# Design review of a minibinder against a Thalassomonas cyclic nucleotide-binding domain-containing protein

Target sequence: MLPLDKIPLLRLMEIANRLDFFEQFSLDEKKSLLDEKARCYICKKGQHLQKEGEYDNNFFLILSGEVSIKRAKDKTPLGQVHPGEFIGEGSFIANKPRSTSARAETDVILLCLDREKLSQLSVKIREKVKDAIISGMAKRIVKLNDINARYRQHAQPDTTKAMPD

Starting binder sequence: MTEEERLEQFDAQIEENMEKLRGLIPFLAKDGSPNPRRKVRVLRRLIRQLRRIRRALRRRRARS

Every structure and effect reported here came from a computed assessment of the modelled interface, not from measurement.

## Binder helices and connecting loop

Trial 1 mutated the binder from F to Y at position 10 and V to L at position 42. Predicted affinity fell, so the starting design remained the current lead. On the first helix, Y10 kept phenylalanine's contacts with target L144, I147, N148 and Y151 and added hydrogen bonds to the target backbone. On the second helix, position 42 still met target I134. These contacts did not explain the decline.

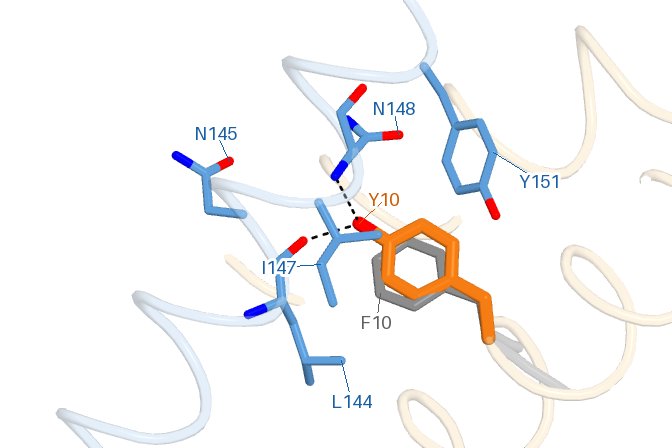
F to Y at position 10, with the old side chain gray, the new one orange, and target L144, I147, N148 and Y151 blue. Throughout, dashed lines are the polar contacts of just the one model drawn; only those that persist from model to model count as bonds in the text.

Trial 2, Q to V at position 9 and L to I at position 46, was predicted to impair binding severely. Q9 had hydrogen-bonded to target loop residues T76 and P77, whereas the nonpolar valine only rested against T76 and L78. Leucine 46 had reached target M137, A138 and I141, but isoleucine met only I141. Neither mutation could be blamed individually.

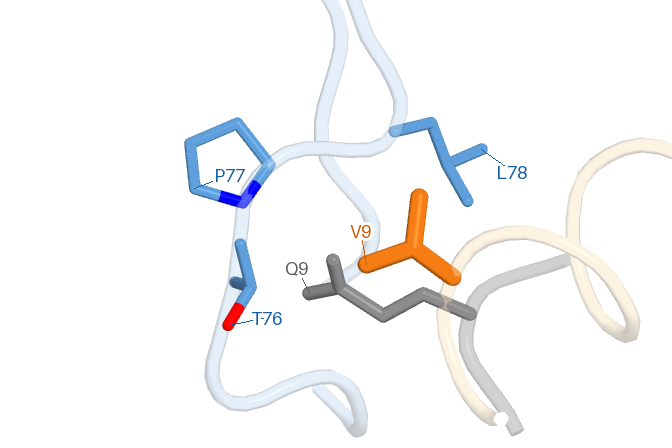
Q to V at position 9, beside target T76, P77 and L78.

In trial 3, L to F at position 7 and S to V at position 33 were computed to be unfavorable. Position 7 lay against target Y151 either way. In the binder's loop, valine still touched target E127 but could not make serine's hydrogen bond, and a nonpolar group beside that carboxylate may have been a poor match.

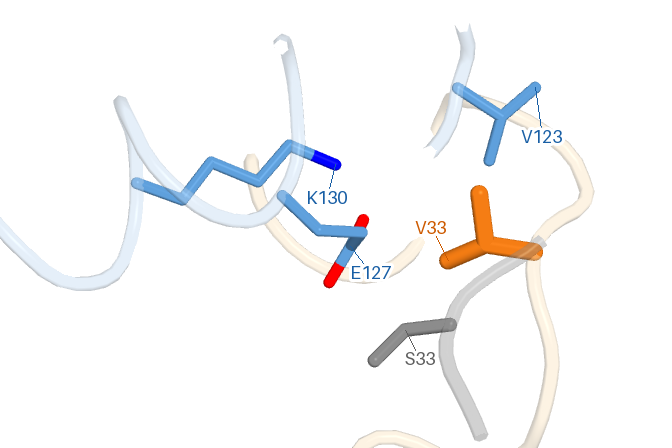
S to V at position 33, near target V123, E127 and K130.

Trial 4 combined E to G at position 3 with R to M at position 60. The pair was predicted to be tolerated but, offering no gain, was not kept. E3 had only grazed target Y151. Methionine gave up arginine's hydrogen bond to the Y151 backbone while staying against that residue, suggesting that the bond was dispensable.

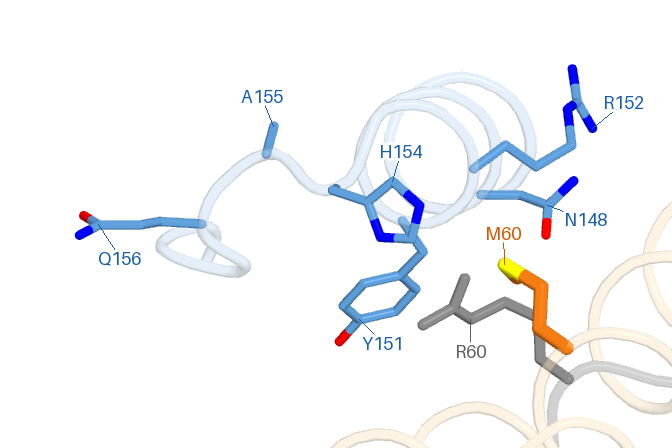
R to M at position 60, near target Y151, R152 and A155.

Trial 5, E to R at position 8 and L to T at position 46, left predicted affinity about the same. Neither residue at position 8 had a steady partner. The smaller, more polar T46 only brushed target A138, the binder shifted, and its Q9 lost hydrogen bonds. Similar losses had accompanied trial 2, so they seemed insufficient to explain that steep fall.

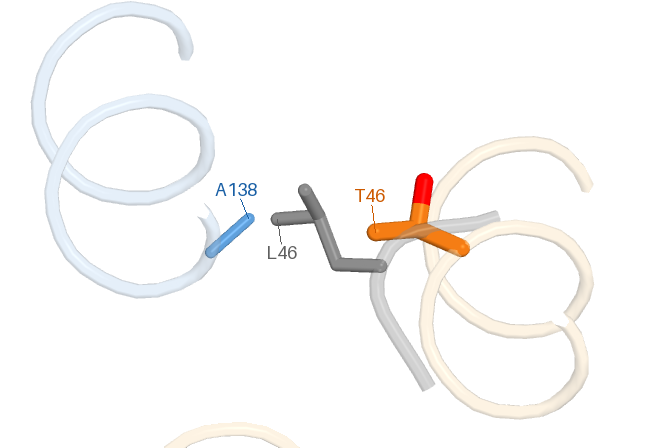
L to T at position 46, near target A138, with the old binder laid onto the new pose.

## The hydrophobic patch around target I134 and its charged rim

With L to F at position 24 and K to E at position 30, the trial 6 design was predicted to bind more tightly. Leucine had touched target I93 and I133, and the larger ring also reached K130, I134 and M137. Position 30 had no steady contact before or after. Fuller coverage of the patch was a plausible cause, although the mutations were not separated and binder E19 also gained a salt bridge to target K96. Both mutations entered the current lead.

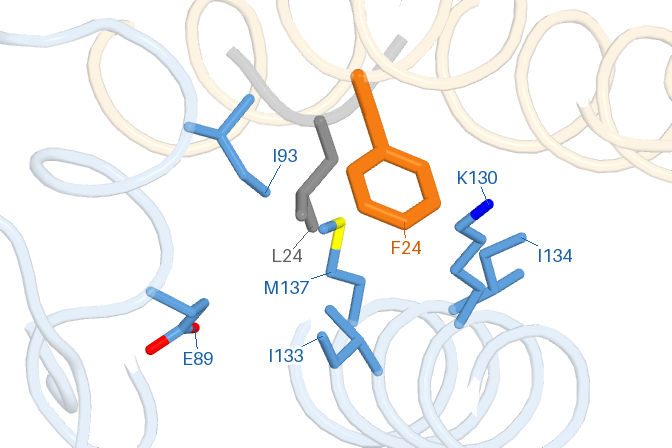
L to F at position 24, among target I93, K130, I133, I134 and M137.

Trial 7 introduced R to S at position 6 and K to N at position 39, and was predicted to be damaging. Position 6 traded packing against target Y151 for a hydrogen bond. K39 had formed salt bridges with target E127 and D131, while the shorter, neutral asparagine kept only the I134 contact, and the binder moved. The lost charge pairing probably contributed.

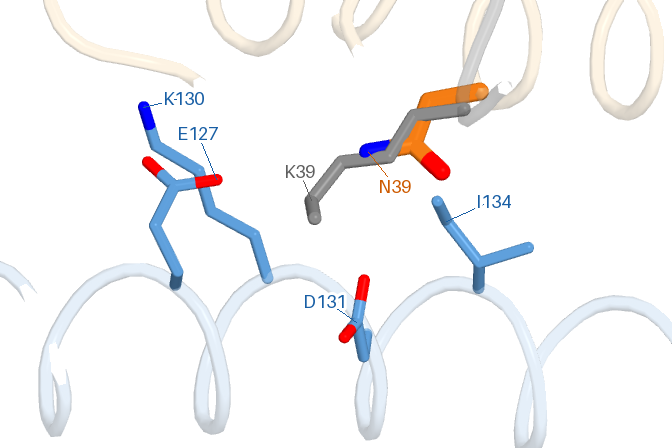
K to N at position 39, facing target E127, K130, D131 and I134.

## The target helix from L144 to Y151

Trial 8 made two mutations, F to P at position 10 and L to I at position 57, and predicted affinity fell. Proline lost the ring's hold on target L144, I147, N148 and Y151, and may also have strained the helix, since it lacks a backbone amide hydrogen. Position 57 remained in glancing contact with target N148.

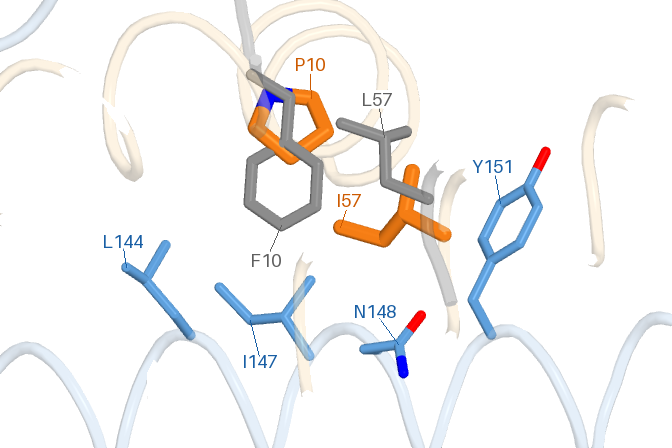
F to P at position 10 and L to I at position 57, with target L144, I147, N148 and Y151.

In trial 9, F to N at position 10 and L to Q at position 46 were predicted to impair binding. N10 touched target L144 and hydrogen-bonded to N148, but no longer reached I147 or Y151. Q46 exchanged packing against target A138 and I141 for faint contacts. Because a polar residue at 46 had been tolerated in trial 5, the missing ring was the likelier cause.

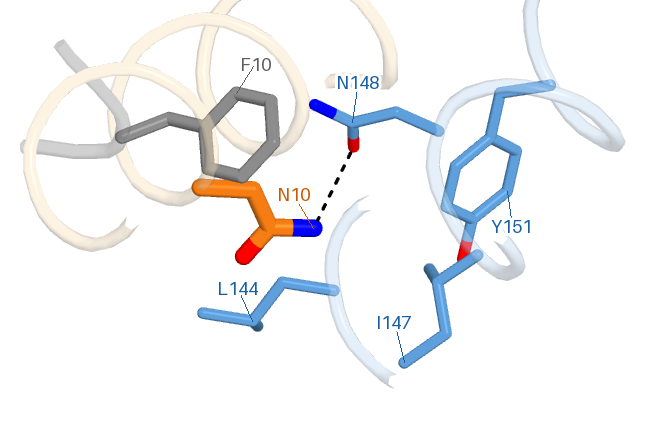
F to N at position 10, beside target L144, I147, N148 and Y151.

## Flanks of the interface

Trial 10, F to W at position 27 and R to W at position 60, was computed to be neutral. W27 added target I133 to the existing contacts with F92, I93 and K130. W60 lost the backbone hydrogen bond to target Y151 but spread over Y151, R152 and A155. The extra bulk brought no evident net benefit, and the current lead stood.

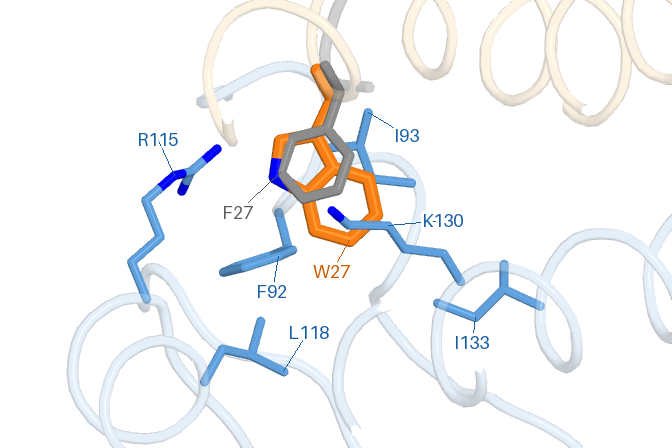
F to W at position 27, among target F92, I93, K130 and I133.

Trial 11 paired Q to R at position 13 with Q to T at position 49, with little change in predicted affinity. Position 13 kept target L144 and lost M163, while threonine sat more closely against target I141 than glutamine had. The salt bridge from binder E19 to target K96 also disappeared, suggesting that it was not essential.

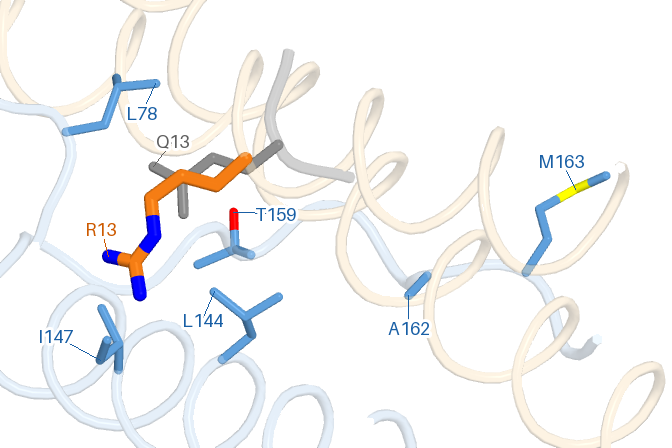
Q to R at position 13, near target L78, L144 and M163.

After E to D at position 19 and I to A at position 53 in trial 12, the design was predicted to bind more weakly. The shorter aspartate missed target K96, alanine lost isoleucine's packing against target L144, N145 and N148, and the binder shifted. Since the K96 bridge had seemed expendable in trial 11, the loss of hydrophobic bulk at 53 was the more probable explanation.

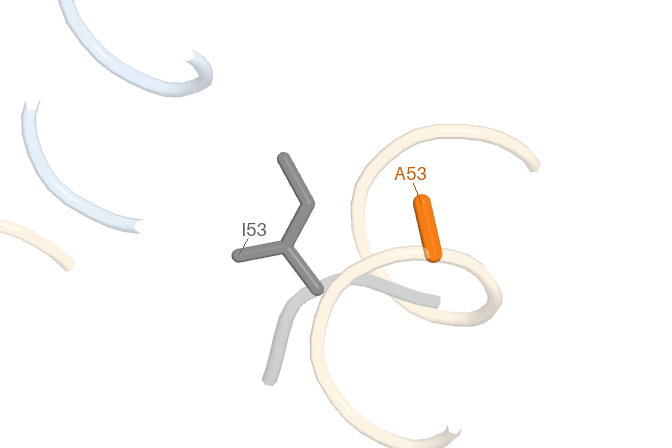
I to A at position 53, with the old binder laid onto the new pose and no target residue close enough to draw.

In trial 13, E to Y at position 8 and L to H at position 57 were predicted to be tolerated. In the current lead, E8 formed salt bridges with target R71 and K73, whereas tyrosine found no lasting partner. Exposed charge pairs compete with water, which may explain why these mattered little. H57, like leucine, only skimmed target N148.

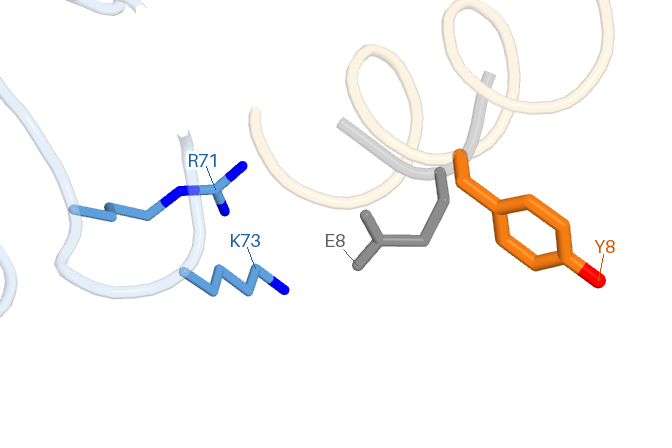
E to Y at position 8, near target R71 and K73.

## The surface between target E89 and M137

Trial 14, N to D at position 17 and F to N at position 24, was computed to be strongly unfavorable. D17 turned a faint contact with target R140 into a salt bridge. N24 kept target I93 and hydrogen-bonded to the E89 backbone, but gave up K130, I133, I134 and M137. The new polar bonds apparently could not replace the ring's hydrophobic packing, though D17 may have carried a cost of its own.

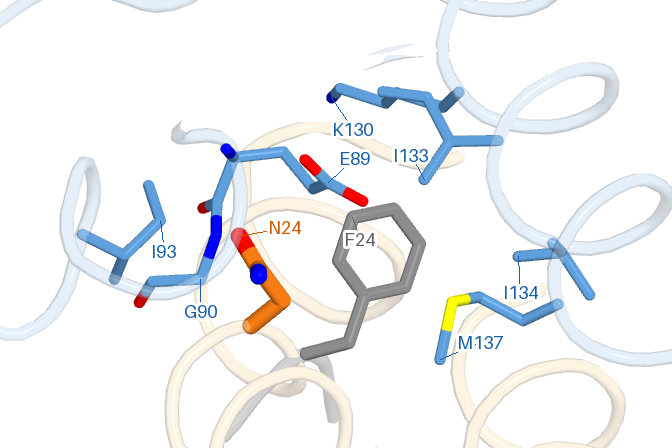
F to N at position 24, among target E89, I93, I133, I134 and M137.

Trial 15 brought L to V at position 21 and G to N at position 23, and predicted affinity rose. Valine retained leucine's contact with target M137, while asparagine lightly touched target A94 as well as I93, which glycine had already grazed. Binder Q9 regained a hydrogen bond to the target T76 backbone. These modest differences did not clearly explain the gain. Both mutations were carried into the current lead.

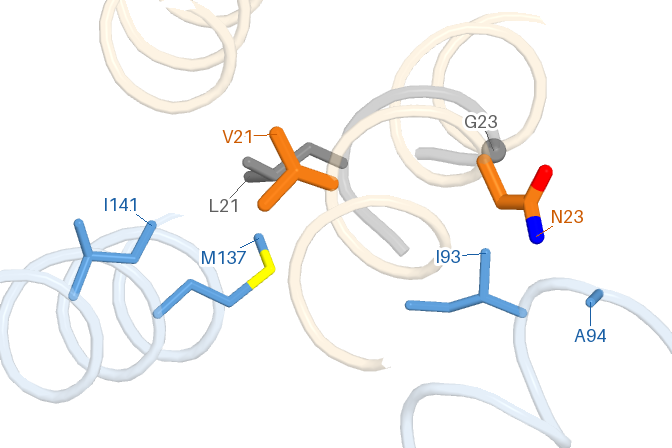
L to V at position 21 and G to N at position 23, with target I93, A94, M137 and I141.

In trial 16, K to G at position 20 and K to R at position 39 left predicted affinity essentially unchanged. Glycine lost lysine's salt bridge to target E89 and most of its contact with E89, G90 and M137. R39 preserved the bridges to target E127 and D131 and added a hydrogen bond to the E127 backbone, consistent with either long, positive side chain suiting that site.

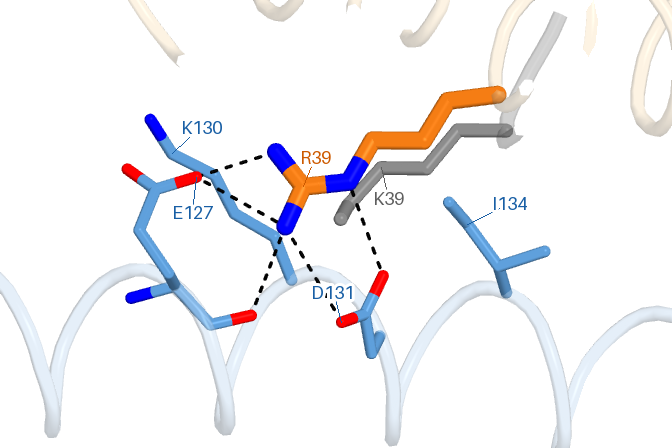
K to R at position 39, facing target E127, K130, D131 and I134.

Trial 17, K to A at position 20 and R to E at position 45, was predicted to be tolerated and was not adopted. Alanine lacked the bridge to target E89 and only brushed G90, I93 and M137, while position 45 had no steady contact in either form. K20 again seemed dispensable, although a new hydrogen bond from binder N17 to target R140 may have compensated in both trials.

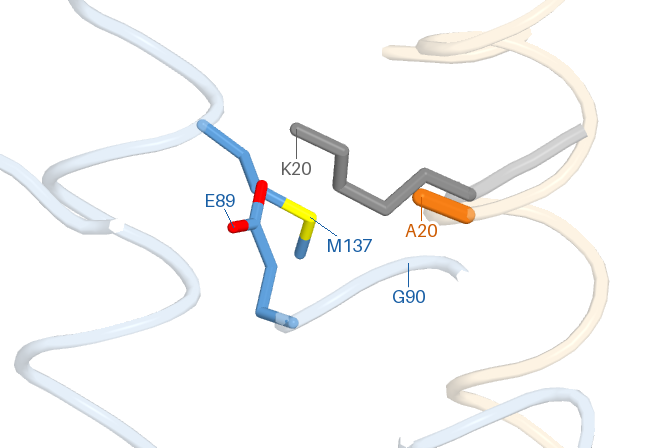
K to A at position 20, beside target E89, G90 and M137.

## The whole interface

The best design overall came from trial 15 and was predicted to bind more tightly than the start, with a confidently modelled interface. It carried L to V at position 21, G to N at position 23, L to F at position 24 and K to E at position 30. In this complex, binder E30 formed a salt bridge with target R115.

Final binder sequence: MTEEERLEQFDAQIEENMEKVRNFIPFLAEDGSPNPRRKVRVLRRLIRQLRRIRRALRRRRARS

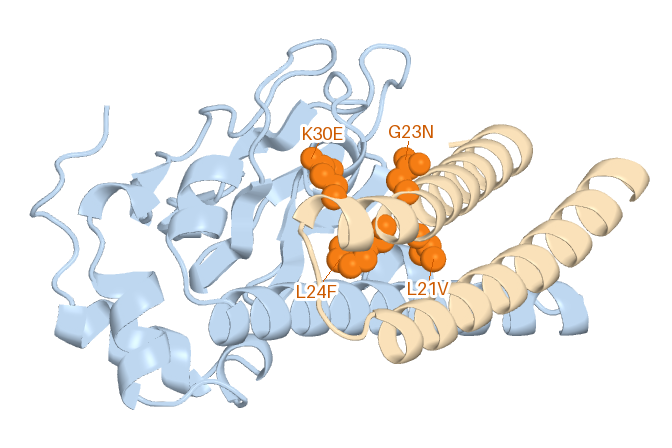
The final complex, with the target pale blue, the binder pale orange and the side chains that differ from the start as orange spheres.

The predictions favored a binder with two aromatic anchors: F24 against target I93, I133, I134 and M137, and F10 against target L144, I147, N148 and Y151. They also favored a sizeable hydrophobic residue at binder position 53, lysine or arginine at 39 opposite target E127 and D131, and a hydrogen-bonding serine at 33. Valine sufficed at 21, alongside asparagine at 23, while positions 8, 20 and 60 accepted varied side chains. Because mutations always came in pairs, each of these preferences remained an inference.

The predictions argued against trading either anchor for a small polar residue, shrinking position 53 or removing the charge at 39. Tyrosine or proline at 10 and valine at 9 also appeared only in unfavorable pairs. New hydrogen bonds did not rescue predicted affinity once an anchor's packing was gone.